# Interface chemistry of a minibinder for a GNAT acetyltransferase

The target was a GNAT family acetyltransferase from Caenispirillum.

Target sequence: MPGAGTPGPVCLRAVEDVGRAALLAVRVAPHQARFVPDVAATLDEAAAMPEVHLRAVCLANREPPVVVGLLMYALDRDDRAPWIYRLLIDRDHQGKGLGGEALEAAVAELARAYPLRPAVYIGVRPENAEARALYARHGFEPDGRRVDGDIVLRRVVRER

Starting minibinder: MKKITMRIENVGDFEGGLAPRLIRRYVKASDAGDEAEMAESVKALRKLKVKVKRRGDYVEVEL

Binding was never measured; all structures and outcomes described here were computed predictions.

## Helix 1 and its surroundings

The first mutant of the binder was Gly12→Asp/Leu18→Phe. Gly12, in a loop, had grazed target Arg125, Asp148 and Gly149. Leu18, in helix 1, had rested against target Glu45, Met49, Met72 and Tyr85, with a backbone hydrogen bond to Glu45. This mutant was predicted to bind far less tightly than the starting design, which remained the current lead. No reliable pose emerged. The ring may have been too bulky for the leucine's site, or the new aspartate may have repelled target Asp148.

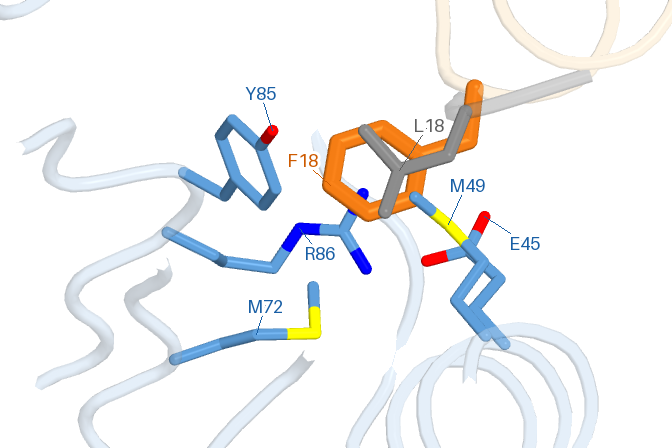
Leu18→Phe, with the old side chain in gray, the new one in orange, and target Glu45, Met49, Met72, Tyr85 and Arg86 in blue. In every panel, a dashed line is a polar contact in that particular model; only those that persist from model to model count as bonds in the text.

Arg7→Leu/Asp31→Glu altered residues in strand 1 and helix 1 that had no lasting contact with the target. With these edits, the binder was expected to bind less avidly, and they were dropped. Neither new residue engaged the target, so the contacts did not explain the loss.

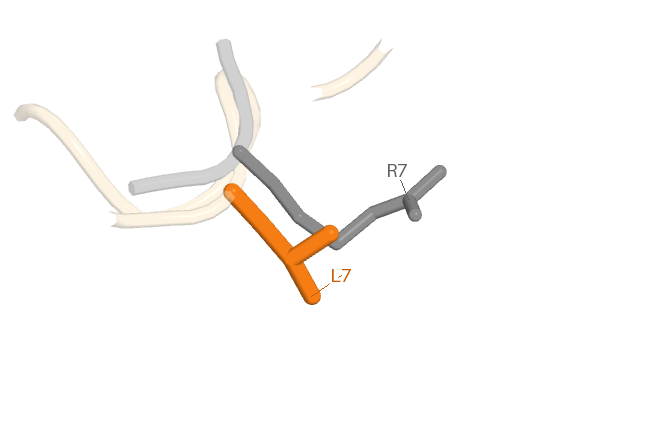
Arg7→Leu, with no target residue near enough to draw.

Before Arg21→Lys/Leu22→Ala/Glu37→Tyr, Arg21 had formed a salt bridge with target Asp76 and leaned on target Tyr85. Leu22 had covered target Met49, and Glu37, in helix 2, had paired with target Arg77. The computed effect on binding was unfavorable, and the current lead stood. The mutant could not be placed with confidence. Lysine keeps the charge but lacks arginine's flat guanidinium group, alanine offers little nonpolar surface, and tyrosine is uncharged; any of these could have mattered.

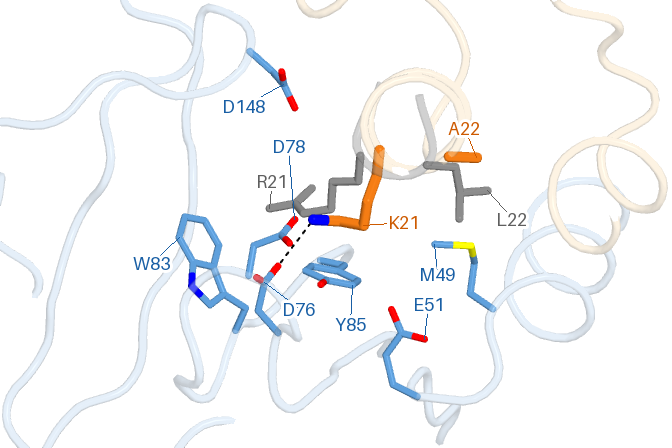
Arg21→Lys/Leu22→Ala among target residues including Met49, Asp76 and Tyr85.

Leu18→Lys/Glu37→Thr replaced the leucine beside target Met49, Met72 and Tyr85, along with the partner of target Arg77. After these edits, the modelled binder held on far more loosely than the current lead. It had no dependable pose, plausibly because burying a charge among methionines and an aromatic ring is costly, although removing the glutamate may have contributed.

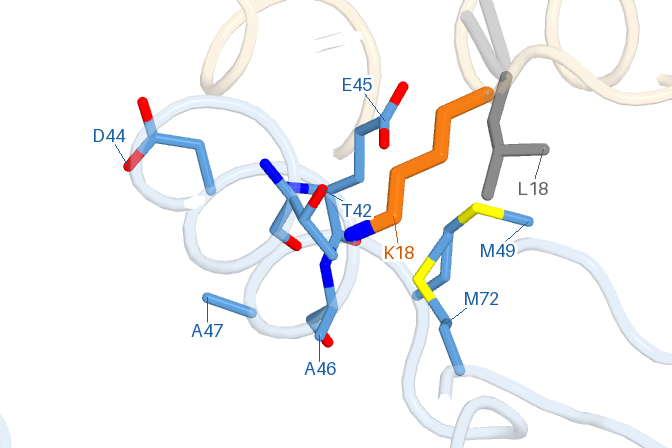
Leu18→Lys laid onto the earlier design's pose, near target Glu45, Met49 and Met72.

Leu22→Phe/Glu37→Asp enlarged the side chain on target Met49 and shortened the one paired with target Arg77. The mutant was predicted to bind far less tightly than the current lead, and its position on the target was unresolved. Both edits preserved chemical character, which suggested that size or reach mattered at one or both sites.

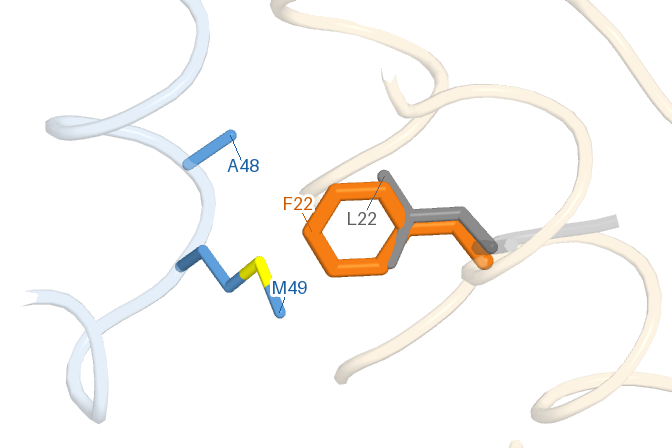
Leu22→Phe beside target Ala48 and Met49.

## Helix 2 and the charged face of helix 1

In Glu15→Asn/Glu40→Lys/Lys47→Ile, only Lys47 of helix 2 had previously kept a steady contact, with target Ala48. With these edits, the binder was expected to bind more avidly, and it became the current lead. Ile47 lay against target Ala47 and Ala48, Asn15 brushed target Arg34 and Arg125 from its loop, and Lys40 found no regular partner. A branched hydrocarbon probably suited the alanine methyl groups, but its contribution was not isolated.

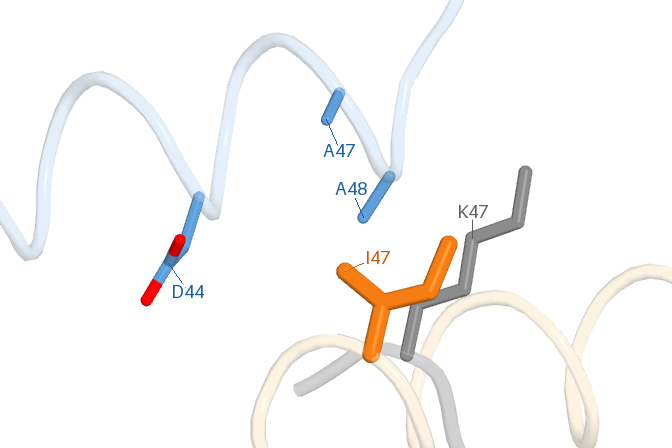
Lys47→Ile beside target Asp44, Ala47 and Ala48.

Leu18→Arg/Arg21→Gln changed the leucine lying against target Met49 and Met72 and the arginine paired with target Asp76. The computed effect was strongly unfavorable, and neither edit was kept. No convincing complex formed, perhaps because charge had been added at a largely nonpolar site and removed from beside an acid.

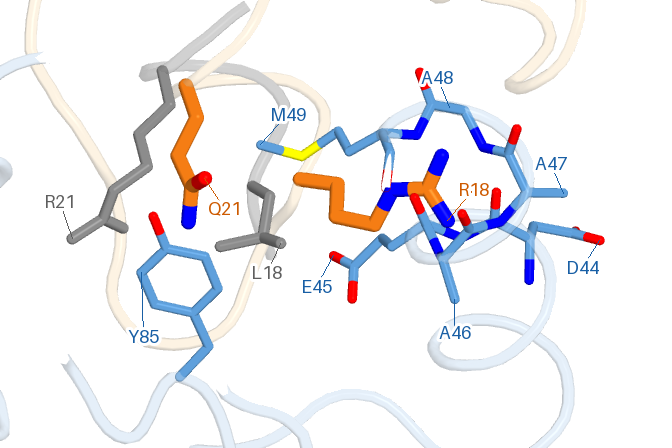
Leu18→Arg/Arg21→Gln superimposed on the earlier design's pose, near target Glu45, Met49 and Tyr85.

Asn15→Glu/Arg25→Gln restored the original loop residue near target Arg34 and Arg125 and neutralized an arginine in helix 1. Arg25 had formed a salt bridge with target Glu51 while lying against target Arg77, despite their like charges. After these edits, the modelled hold was far looser than the current lead's, and the pose was uncertain. Since the starting design had docked with Glu15, the loss of Arg25 seemed the likelier cause.

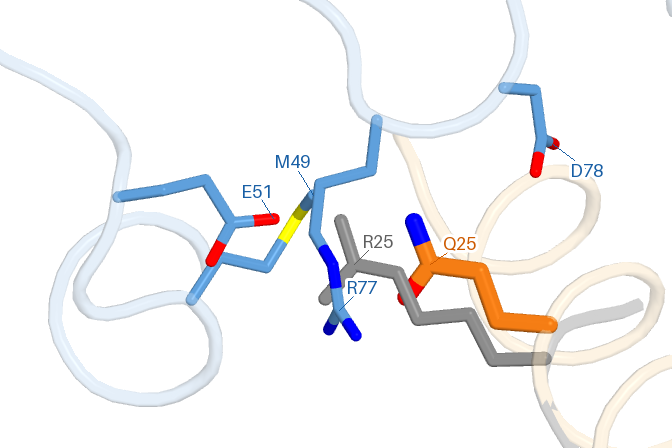
Arg25→Gln with target Met49, Glu51, Arg77 and Asp78.

Arg21→Asp/Arg24→Lys reversed the charge facing target Asp76 and replaced the helix 1 arginine that bridged target Asp78 and Asp148. The mutant was predicted to bind far less tightly than the current lead and could not be reliably positioned. This acidic patch would probably repel an aspartate, and lysine may have spanned the target's carboxylates less well than arginine.

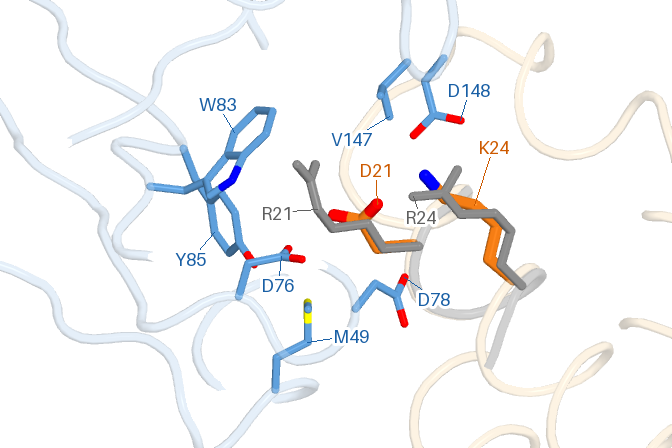
Arg21→Asp/Arg24→Lys laid onto the earlier design's pose, near target Asp76, Asp78, Tyr85 and Asp148.

Ile8→Val/Lys28→Arg made conservative changes in a loop and in helix 1, where neither residue had consistently touched the target. With this pair, the binder was expected to bind more avidly, and both edits passed into the current lead. Arg28 gained a salt bridge with target Asp78, while Val8 remained uninvolved. Arginine's longer reach offered a plausible explanation, though an effect of the valine could not be excluded.

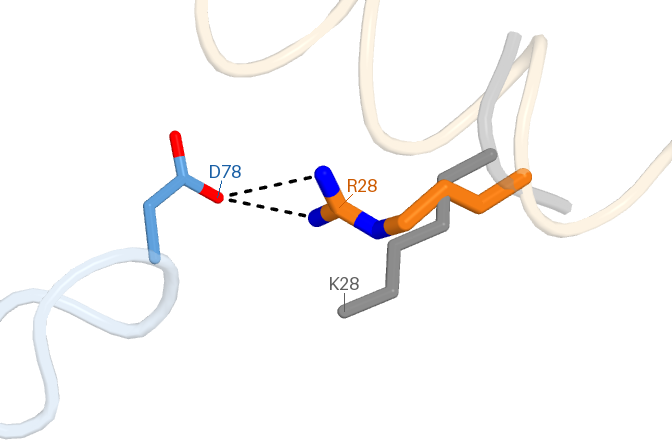
Lys28→Arg with target Asp78.

Arg25→Tyr/Ile47→Val replaced the partner of target Glu51 and trimmed the isoleucine, which by then touched target Asp44, Ala47 and Ala48. The computed effect was unfavorable, and the mutant was set aside. Tyr25 still lay against target Arg77 but could not form the salt bridge, and Val47 reached only target Ala48. Binder Arg21 also lost a contact with target Met49. Both charge pairing and packing had apparently suffered.

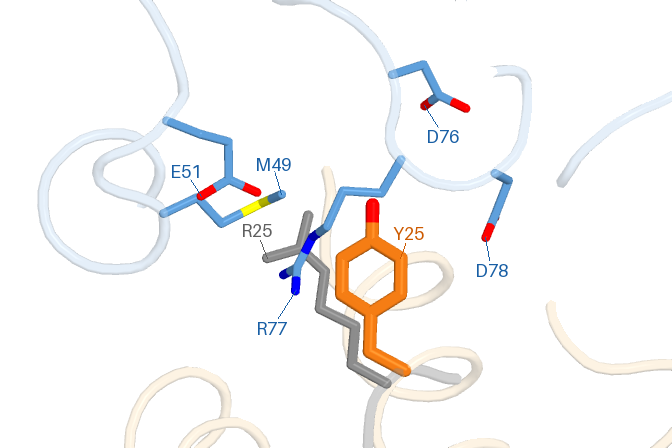
Arg25→Tyr with target Met49, Glu51, Asp76, Arg77 and Asp78.

Ser41→Leu/Val50→Ile enlarged a helix 2 residue and a loop residue, neither in steady contact with the target. After these edits, the modelled binder held on more tightly, and it became the current lead. The new side chains did not engage the target either, leaving the gain unexplained by contacts. Leucine favors helices more than serine does and might have steadied the binder's fold.

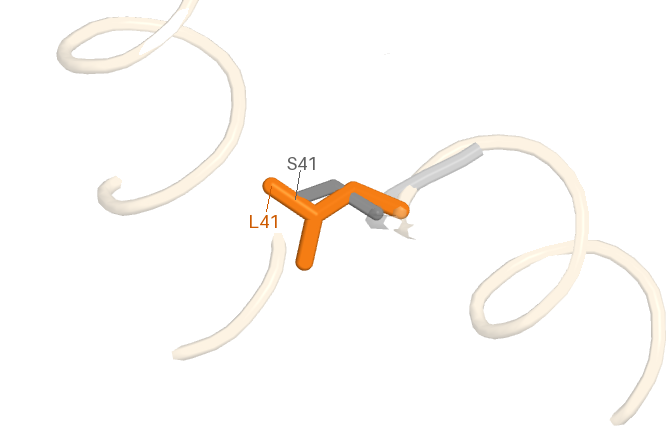
Ser41→Leu, with no target residue within drawing distance.

## The glycine-rich loop and the adjoining helices

Gly12→Phe/Gly17→Ser/Leu22→Asp altered the leucine on target Met49 and two loop glycines. Gly12 had lightly touched target Asp148, and Gly17 had skimmed target Pro37, Glu45 and Arg86. The mutant was predicted to bind far less tightly than the current lead and had no trustworthy pose. A carboxylate was probably a poor neighbor for methionine, and the loop may have needed glycine's small size or flexibility.

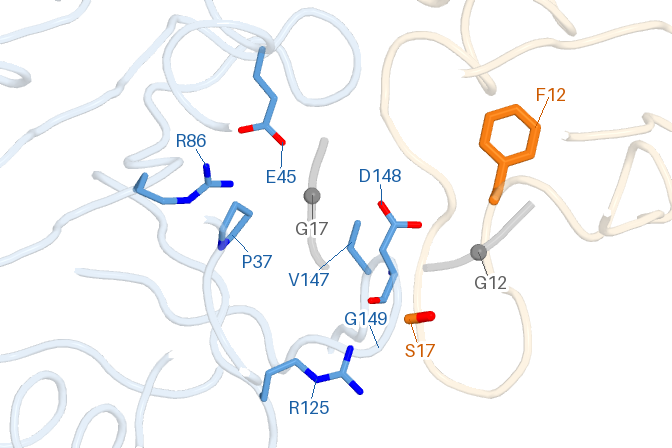
Gly12→Phe/Gly17→Ser superimposed on the earlier design's pose, near target Pro37, Glu45, Arg86, Arg125 and Asp148.

Before Gly16→Arg/Lys43→Ala, Gly16 had grazed target Phe35, Pro37 and Arg86, while Lys43 in helix 2 had no regular partner. With these edits, the binder was expected to bind much as before, and the current lead was retained. Neither new residue settled against the target. Binder Asp13 lost its salt bridge with target Arg125 and its contact with target Asp148, suggesting that these were dispensable or that their loss was offset.

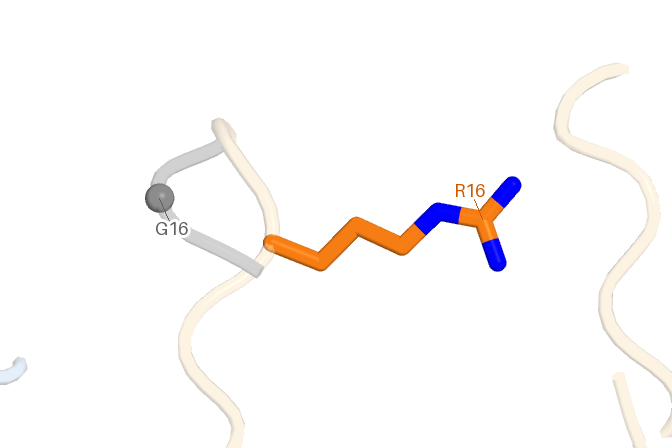
Gly16→Arg, with no target residue close enough to show.

Arg21→Gln/Leu48→Phe changed the arginine that engaged target Met49, Asp76 and Tyr85, and the helix 2 leucine seated against target Asp44, Glu45 and Ala48. The computed effect was strongly unfavorable, and both edits were discarded. The binding geometry was uncertain; a missing salt bridge, crowding by the ring, or both could have been responsible.

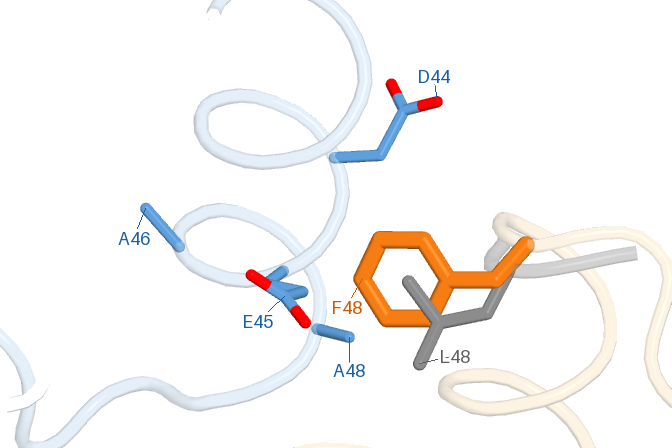
Leu48→Phe laid onto the earlier design's pose, with target Asp44, Glu45, Ala46 and Ala48.

Gly12→Arg/Asp13→His replaced loop residues beside target Asp148, of which Asp13 had also paired with target Arg125. After these edits, the modelled binder held on more loosely than the current lead. Arg12 only brushed target Asp148 and Gly149, and His13 merely grazed the latter. Because the salt bridge had disappeared earlier without evident cost, altered loop geometry may have contributed here.

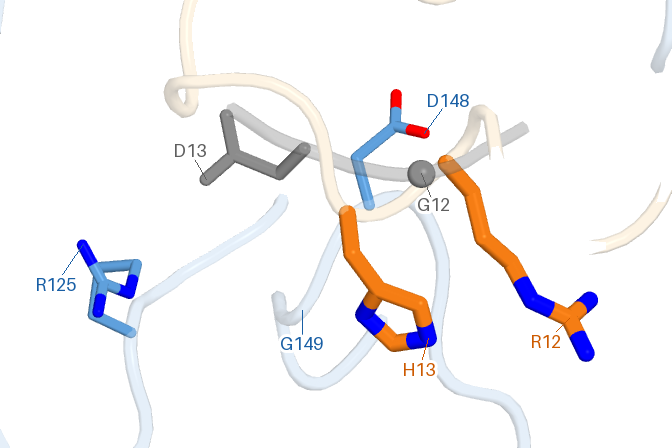
Gly12→Arg/Asp13→His with target Arg125, Asp148 and Gly149.

Leu18→Lys/Leu22→Ser/Arg28→His replaced the leucines around target Met49 and an arginine paired with target Asp78. The mutant was predicted to bind far less tightly than the current lead, and no credible pose was found. Polar replacements for the leucines probably undermined the nonpolar contact, while the shorter, mostly neutral histidine was unlikely to sustain a salt bridge.

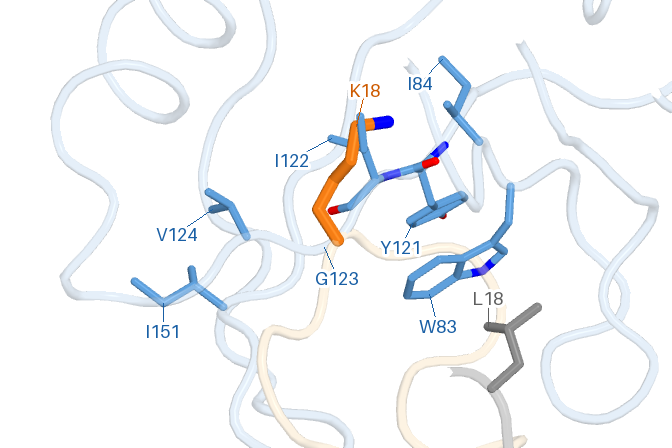
Leu18→Lys superimposed on the earlier design's pose, with target residues including Trp83, Ile84, Tyr121 and Ile122.

Leu22→Gly/Arg25→Gln/Ile47→Met altered the residues that met target Met49, target Glu51 and Arg77, and the target surface around Ala47, respectively. With these edits, the binder was expected to bind far less avidly than the current lead. Its placement was unreliable. Glycine removed a side chain and may have loosened helix 1, and glutamine gave up a charge pair; the methionine's role could not be separated.

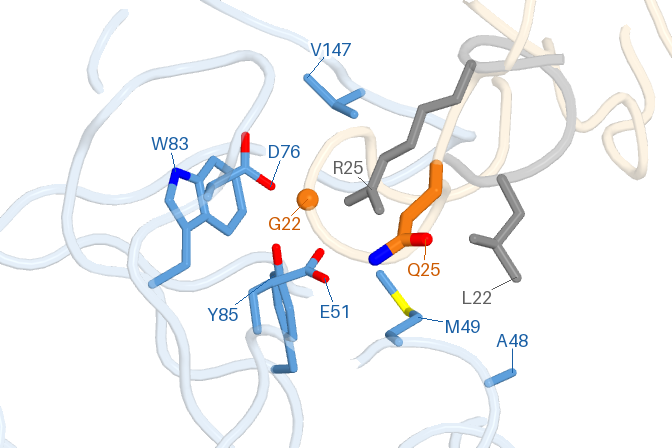
Leu22→Gly/Arg25→Gln laid onto the earlier design's pose, near target Ala48, Met49, Glu51 and Asp76.

## The interface as a whole

The best design carried Ile8→Val/Glu15→Asn/Lys28→Arg/Glu40→Lys/Ser41→Leu/Lys47→Ile/Val50→Ile. It was predicted to bind far better than the starting design, with a confidently modelled interface.

Final minibinder: MKKITMRVENVGDFNGGLAPRLIRRYVRASDAGDEAEMAKLVKALRILKIKVKRRGDYVEVEL

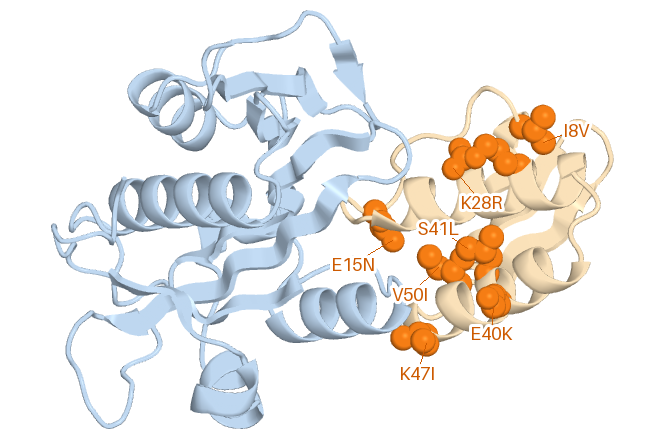
The final complex, with the target in pale blue, the binder in pale orange and side chains that differ from the start as orange spheres.

The predictions favored a binder whose helix 1 combined aliphatic packing with positive charge. Leu18 fitted against target Glu45, Met49, Met72 and Tyr85, with Leu22 alongside on target Met49. Arginines matched the neighboring acids: binder Arg21 paired with target Asp76, Arg24 with target Asp78 and Asp148, Arg25 with target Glu51, and Arg28 with target Asp78. On helix 2, the favored design presented small or branched nonpolar side chains, Ala44, Ile47 and Leu48, to the target helix around Ala48. The salt bridge from binder Asp13 appeared less important.

The predictions disfavored mutants with charged or aromatic residues at binder position 18, smaller, polar or aromatic residues at 22, valine at 47 or phenylalanine at 48. The same held for those that replaced Gly12, Glu37 or any of the interface arginines, even where lysine kept an arginine's charge. Because every mutant combined several edits, these preferences were best supported where they recurred, at binder positions 18, 21, 22 and 25.